# Tuning an antibody Fv against a Streptomyces cupin domain-containing protein

The target is a cupin domain-containing protein from Streptomyces: MTVRKIVLPPGGTTGWHYHPGRLLVVVDQGVLTHTHADLAVETLTAGNCLVEARGAEHAHIGTNLGDTPLVLHAIYFQPSPESPLAVQVAAPVASDRLAE

The starting antibody Fv, with each chain numbered sequentially, is: VH: EVQLLESGGGLVQPGGSLRLSCAASGFTFSNYDMSWVRQAPGKGLELVSDILPKRYSYATYYSDSVKDRFTISRDDSKNTLYLQMNSLRAEDTAVYYCTVINDTYLDYWGQGTLVTVSS VL: DIQLTQSPSSLSASVGDRVTITCRASQSLYDIFEVRIHWYQQKPGKAPKLLIYRLSNLQSGVPSRFSGSGSGTDFTLTISSLQPEDFATYYCQHGNIRLGTFGGGTKVEIK

Here is the predicted structure of the unmutated complex.
Amino acid sequence: MTVRKIVLPPGGTTGWHYHPGRLLVVVDQGVLTHTHADLAVETLTAGNCLVEARGAEHAHIGTNLGDTPLVLHAIYFQPSPESPLAVQVAAPVASDRLAE
Amino acid sequence: EVQLLESGGGLVQPGGSLRLSCAASGFTFSNYDMSWVRQAPGKGLELVSDILPKRYSYATYYSDSVKDRFTISRDDSKNTLYLQMNSLRAEDTAVYYCTVINDTYLDYWGQGTLVTVSS
Amino acid sequence: DIQLTQSPSSLSASVGDRVTITCRASQSLYDIFEVRIHWYQQKPGKAPKLLIYRLSNLQSGVPSRFSGSGSGTDFTLTISSLQPEDFATYYCQHGNIRLGTFGGGTKVEIK
């Protein structure tokens, strides 16, 4: 189990990624805009939390669309101590056609 | 193939207005962040404005140099990006490029359209 | 605000030379997610084109003599053996926060 504080300044982004293990995200300050692999968008305000699904089919991106810092606390339930916390991937459906 | 074709550049006097357009094809326009980047003659690149897709309520961002004077917009039904430029100044003279953002990098660029602000 | 300072602003080199261009960020770009430094090539009279995205990933069709590296605030673009077609201006750009800014550019000229 690994705990991290993540700060995304206004306009900041995590990029598209997935997690090998499950993870709990708590929004401490600001508003998290969370986009799933199917491009569904949800927003979470301070005091709320989100359990993120694991695995490559559950790629997602976190973005701070606001004008104040976004502060998150993440609790990672890694499959093993050597597992990465996140694996960077290309944007899912939205990346087709651009590579041609 | 991806194509981005800018238009609407030209000569305009200081204080004037101009509207740039960018016709996009070869990709699902409505899924991507779009951007305008400018380059003054003999100078470097400046990211002017971004506009996000509908899923982000078309959120917009502007550099401080153009904020309150320029307005970025898009029409997903026409696959077209726009830049409305008001209160133009000599320092706005530049080639303006339409670009597609993919995962924070500027993946495809148009050929550019020249805007000259001169009395 | 993240500002990028490129150095040198210009350089002269011969075909076959190893060329290194640096880009320095005004604050650290490192976190548990990948660094978002991108590199572009621009030839005279042409639009820029993407060379390298997210620090070290080569865009399709970019020759393997180009490479990117770095961490923290210091990033480099390296051309291991300069070719005649590599004479251009090179720009770094960050995508860590919106709007991403460009470095001032580095012009690579024939000696």

Every structure here is computer-generated, and every effect on binding is predicted from those models rather than measured.

## CDR-H3 and the light-chain loops

Q: Can I order heavy-chain V100F + D103S without worrying about losing binding?

A: No, binding is predicted to drop sharply. In the baseline, the best design so far, heavy-chain V100 rests against target L98, while D103 only grazes target G15, W16 and V89. The candidate cannot be placed reliably on the target, so its contacts are unknown. Phenylalanine may be too bulky for the valine's space, but the two mutations cannot be judged separately.

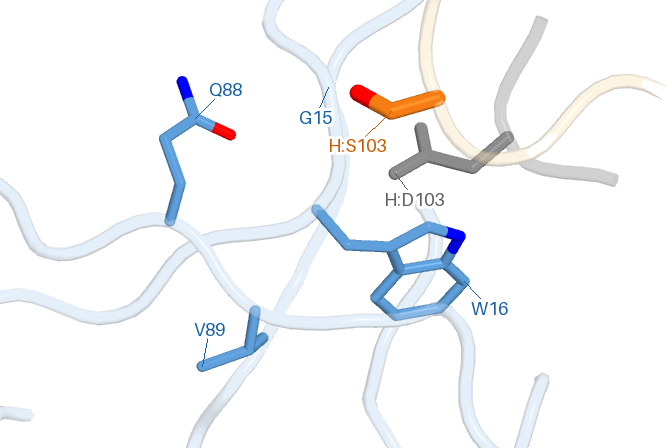
Heavy-chain D103S near target G15, W16, Q88 and V89, with the old side chain gray, the new one orange and the target's residues blue. These views use one predicted model apiece and draw its polar contacts as dashes; a bond that most other predictions lack is treated as absent in the text.

Q: Would ordering heavy-chain Y108S give me a better binder than I have now?

A: No, the prediction is an equivalent binder. The tyrosine lies against target L98, whereas the small serine makes no lasting contact. Elsewhere, heavy-chain L52 and Y61 settle against target L65, and heavy-chain D103 against target A91, which may offset the loss. The starting design remains the baseline.

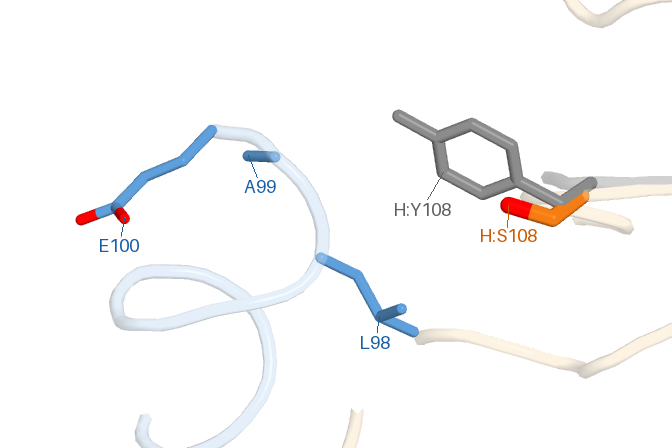
Heavy-chain Y108S beside target L98, A99 and E100.

Q: What effect does light-chain I97K have on affinity for the target?

A: Predicted affinity decreases steeply. This CDR-L3 isoleucine nestles against target P9 and G11, and with lysine there is no trustworthy model of the complex. Proline and glycine offer no countercharge, so a plausible reading is that this patch suits an uncharged packing surface better than a lysine. The isoleucine stays.

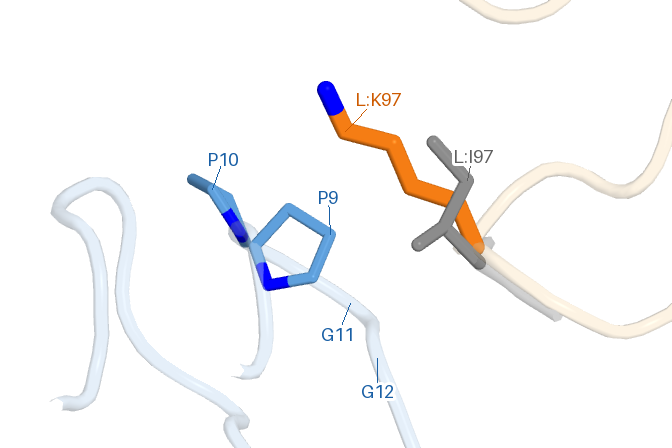
Light-chain I97K, laid onto the baseline's pose, beside target P9, P10, G11 and G12.

Q: True or false: heavy-chain N102F makes the antibody a weaker binder.

A: False; its predicted binding barely shifts. The asparagine touches target L98, but the phenylalanine, despite its size, finds no steady partner. Light-chain R54 meanwhile gains a hydrogen bond to the backbone of target V89. The asparagine's contact appears replaceable, and the baseline is unchanged.

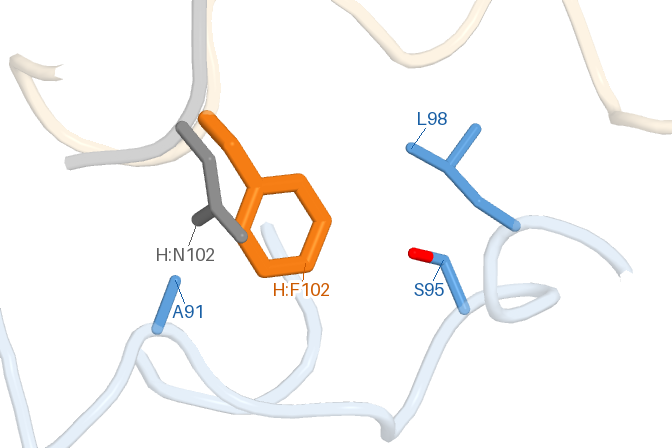
Heavy-chain N102F with target A91, S95 and L98.

Q: How would you characterise the impact of heavy-chain Y108V + light-chain I32Y on the bound state?

A: The bound state is predicted to be stabilised. Heavy-chain position 108 gives up target L98 and only brushes target R97. Light-chain position 32 moves from target I6 to P9. Aromatic rings often sit well against proline, which could explain the gain, though neither mutation is tested alone. Both enter the baseline.

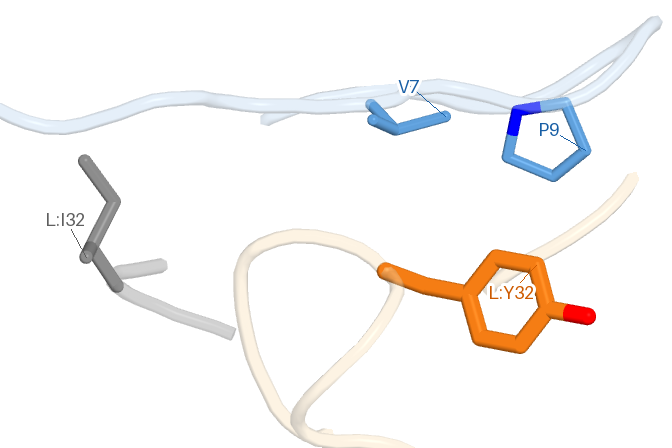
Light-chain I32Y near target V7 and P9, with the old binder laid onto the new pose.

## CDR-H2 and the light-chain contacts

Q: Can I order heavy-chain L52I without risking a loss of binding?

A: No, binding is expected to drop. The leucine only skims target L65, and isoleucine sits more firmly against it, but the whole pose shifts. Heavy-chain N31 and Y32 lose contacts with target V93, and that tyrosine bonds to the backbone of target D96 instead. Heavy-chain V2 leaves target R97 and, along with heavy-chain F27, meets target L98. The rearrangement may cost more than the closer local fit earns, so leucine stays.

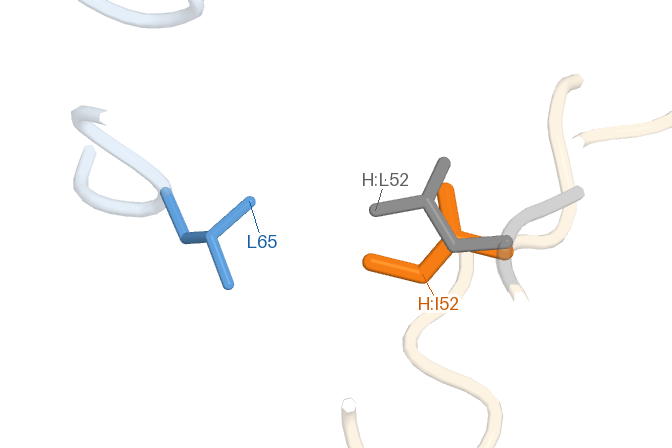
Heavy-chain L52I next to target L65.

Q: Would ordering heavy-chain R55N give me a better binder than the baseline?

A: No, a much worse binder is predicted. The arginine lies across target L39 and V41. Asparagine keeps the V41 contact but swaps packing against L39 for a hydrogen bond to its backbone, while heavy-chain Y61 picks up target L65. Arginine's long side chain is a packing surface as well as a charge carrier, and the new bond apparently cannot replace it. The mutation is dropped.

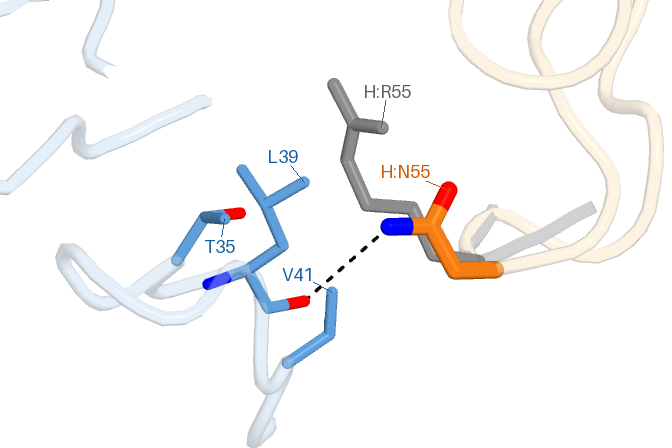
Heavy-chain R55N with target T35, L39 and V41.

Q: How does light-chain E34S affect affinity for the target?

A: There is no discernible effect on computed affinity. Glutamate and serine both touch target Q88 and hydrogen-bond to it, suggesting that a neutral polar group serves as well as a charged one. Heavy-chain V2, F27 and Y32 also gain contact with target L98, with no net benefit. The baseline keeps its glutamate.

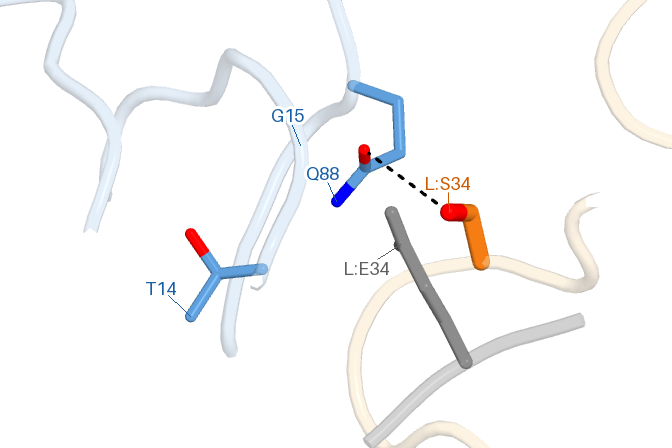
Light-chain E34S near target T14, G15 and Q88.

Q: True or false: light-chain Y32M + I97Y weakens binding to the target.

A: False; modelled binding hardly moves. Methionine at position 32 lies against target L8 instead of P9, while tyrosine at 97 preserves the isoleucine's contact with P9. Light-chain R36 gains a hydrogen bond to the backbone of target T13, and heavy-chain Y56 loses touch with target V41. It looks like an even trade, and neither mutation is kept.

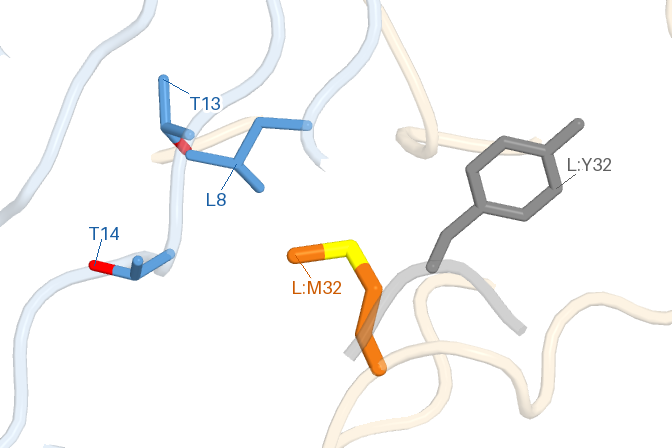
Light-chain Y32M near target L8, T13 and T14, with the old binder laid onto the new pose.

Q: What does heavy-chain P53A do to the bound state?

A: The modelled bound state is stabilised. Neither proline nor alanine holds a contact with the target, so local contacts do not explain the result. The visible change is at light-chain R98, which trades its backbone hydrogen bond with target G11 for one with P10, leans on P10 and bonds to the backbone of target L65. Removing proline's constraint may let the antibody seat differently. P53A joins the baseline.

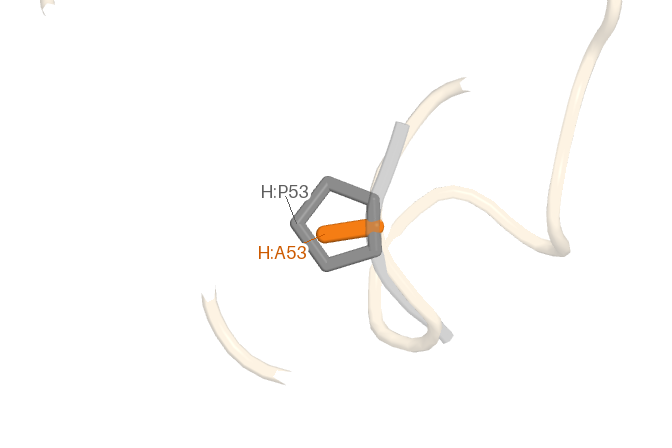
Heavy-chain P53A, with no target residue close enough to be drawn.

Q: Can I order heavy-chain R55L without worrying about losing binding?

A: No, a large drop is predicted. Leucine reaches target V41 but not L39, and light-chain R98 loses its new links to target P10 and L65. Added contacts from heavy-chain Y61 to target G11 and light-chain F33 to target H17 do not compensate. A polar and a hydrophobic replacement both fare badly, which suggests that arginine's reach, and perhaps its charge, matters. It remains in place.

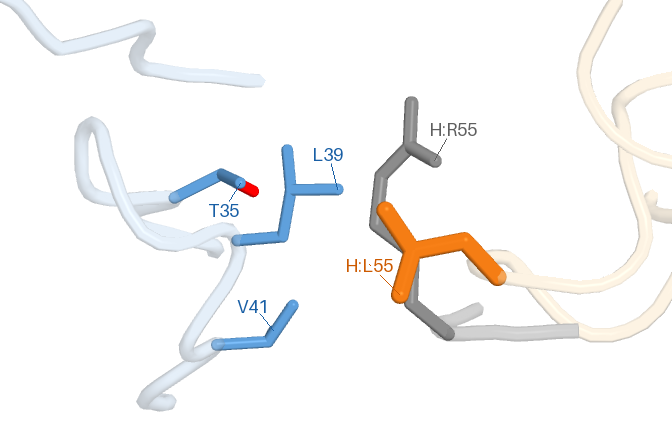
Heavy-chain R55L beside target T35, L39 and V41.

## CDR-L3, heavy-chain position 56 and CDR-L1

Q: Would ordering light-chain R98Y give me a better binder than I have now?

A: Yes, a better binder is predicted. The arginine touches target P10 and G11, hydrogen-bonds to the backbone of P10, L65 and G66, and forms a salt bridge with target D67. Tyrosine keeps only the packing against G11, while light-chain I97 also meets that glycine and light-chain R36 gains a hydrogen bond to target T13.

Charged groups must shed water to make contacts, so the arginine's network may be worth less than it looks. A flat ring may also suit the exposed backbone of a glycine. R98Y is carried forward.

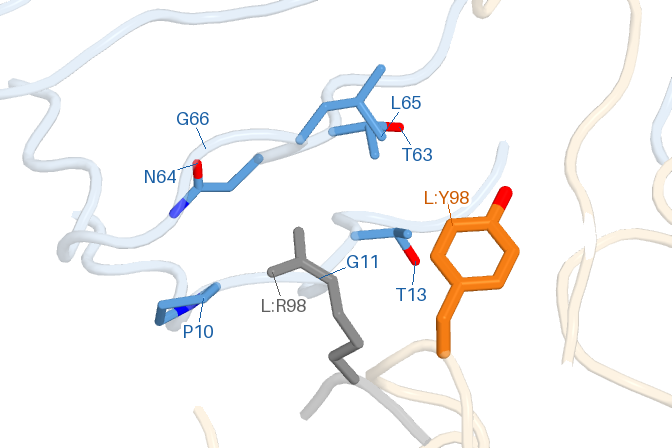
Light-chain R98Y among target P10, G11, T13 and T63 to G66.

Q: What effect does heavy-chain Y56I have on affinity?

A: Predicted affinity decreases. The tyrosine spans target T33, V41 and L65 and hydrogen-bonds to T35. Isoleucine, shorter and without a hydroxyl, keeps only V41, and seems a poor match for this mixed polar and greasy surface. Losses elsewhere include the salt bridge from heavy-chain D107 to target R97, and renewed heavy-chain packing around target L98 does not rescue the candidate. The baseline stands.

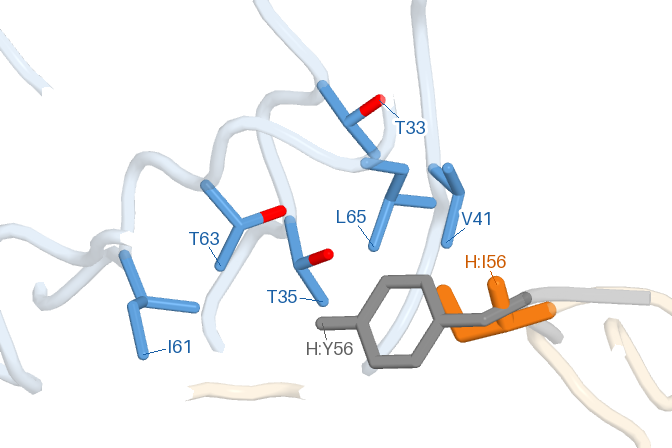
Heavy-chain Y56I facing target T33, T35, V41, I61, T63 and L65.

Q: True or false: light-chain N96L + I97Y makes the antibody a weaker binder.

A: False; computed binding stays about level. The asparagine only brushes target G11 and G12, whereas leucine rests on target P9 and forms a backbone-to-backbone hydrogen bond with T13. Tyrosine at 97 covers target P9 as well as G11. Light-chain F33 also reaches target H19 and A86, and heavy-chain Y32 bonds to target D96. The contacts do not explain why all this brings no gain, and the pair is set aside.

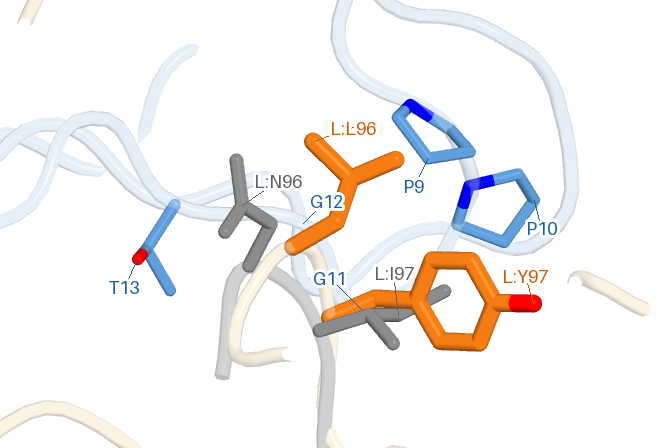
Light-chain N96L + I97Y along target P9 to T13.

Q: How would you characterise the impact of heavy-chain Y56H on the bound state?

A: The bound state is predicted to be destabilised. Histidine retains target L65 but loses the tyrosine's packing against T33 and V41 and its hydrogen bond to T35. As with isoleucine, the heavy chain gains contacts with target L98 and loses its salt bridge to target R97. A smaller polar ring seems unable to span the site, so tyrosine stays.

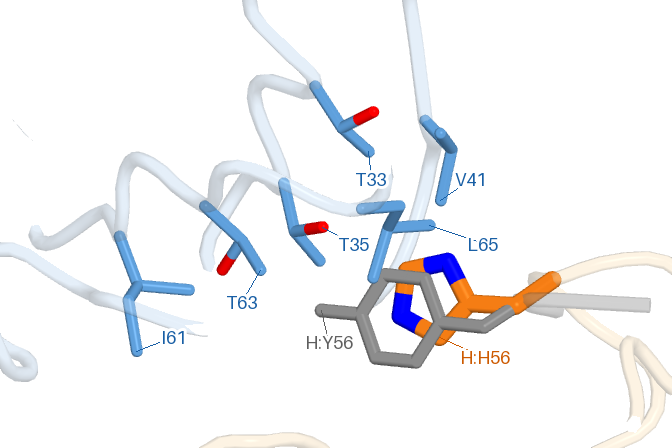
Heavy-chain Y56H facing target T33, T35, V41, I61, T63 and L65.

Q: Can I order light-chain I97S + Y98S without risking a loss of binding?

A: No, binding is expected to fall a long way. Isoleucine and tyrosine both press against target G11, while the serines merely skim the loop around it. Light-chain F33 gains contact with target A86, to little avail. The likely cause is lost packing surface, although the blame cannot be divided between the mutations. Neither is kept.

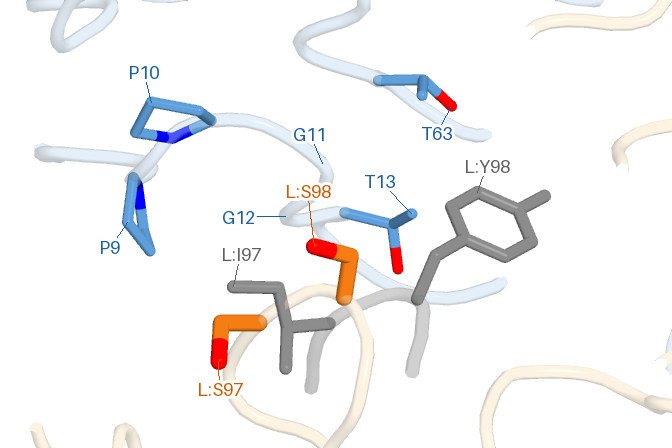
Light-chain I97S + Y98S near target P9 to T13 and T63.

Q: Would ordering light-chain Y30W + R36Y give me a better binder than the baseline?

A: No, the prediction is a worse binder. Position 30 goes from a glancing contact with target V7 to no steady contact. The arginine at 36 hydrogen-bonds to target T13 and to the backbone of T13 and T14. Tyrosine keeps the T14 bond, lies against target T14, G15 and Q88, and bonds to Q88, while light-chain R54 bonds to the backbone of target V89. Losing T13 may outweigh these gains, but the tryptophan could also contribute. The baseline is retained.

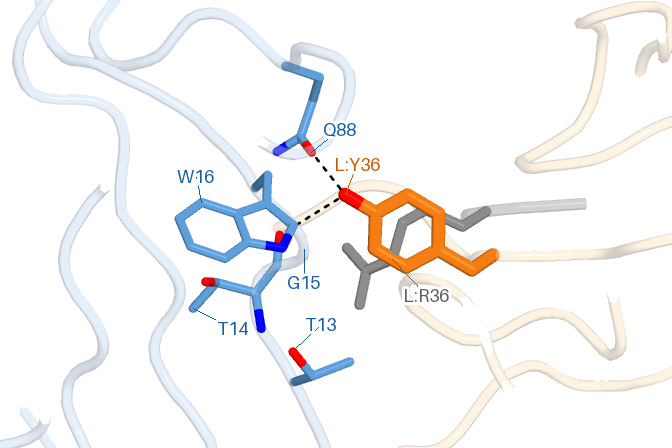
Light-chain R36Y with target T13, T14, G15, W16 and Q88.

## The whole interface

The best design carries heavy-chain P53A + Y108V and light-chain I32Y + R98Y. Its interface is modelled with confidence, and it is predicted to bind far better than the starting antibody.

Its sequence is: VH: EVQLLESGGGLVQPGGSLRLSCAASGFTFSNYDMSWVRQAPGKGLELVSDILAKRYSYATYYSDSVKDRFTISRDDSKNTLYLQMNSLRAEDTAVYYCTVINDTYLDVWGQGTLVTVSS VL: DIQLTQSPSSLSASVGDRVTITCRASQSLYDYFEVRIHWYQQKPGKAPKLLIYRLSNLQSGVPSRFSGSGSGTDFTLTISSLQPEDFATYYCQHGNIYLGTFGGGTKVEIK

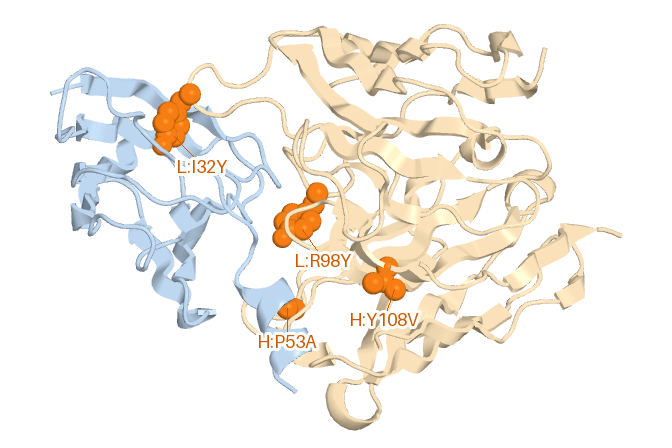
The whole final complex, with the target pale blue, the binder pale orange and the side chains that differ from the start as orange spheres.

On the target's strands, the predictions favor long side chains from CDR-H2: heavy-chain R55 across target L39 and V41, and heavy-chain Y56 over target T33, V41 and L65 with a hydrogen bond to T35. In the same loop, they prefer leucine to isoleucine at 52 and alanine to proline at 53. Heavy-chain Y32 and D107 hold the target's helical end at V93 and R97, whereas extra packing against target L98 brings no evident reward.

Around target G11, the predictions favor substantial, uncharged side chains, with isoleucine or possibly tyrosine at light-chain 97 and tyrosine at 98. Light-chain R36 supplies hydrogen bonds to target T13 and T14, and light-chain F33 covers target I6 and T14. Light-chain Y32 ends up against target L85, so its earlier proline contact seems optional. Light-chain 34 and heavy-chain 102 and 108 tolerate the replacements tried.

The predictions argue against shortening heavy-chain R55 or Y56, placing lysine at light-chain 97, and shrinking light-chain 97 and 98 together to serine. They also disfavor heavy-chain V100F + D103S and light-chain Y30W + R36Y, each judged only as a pair.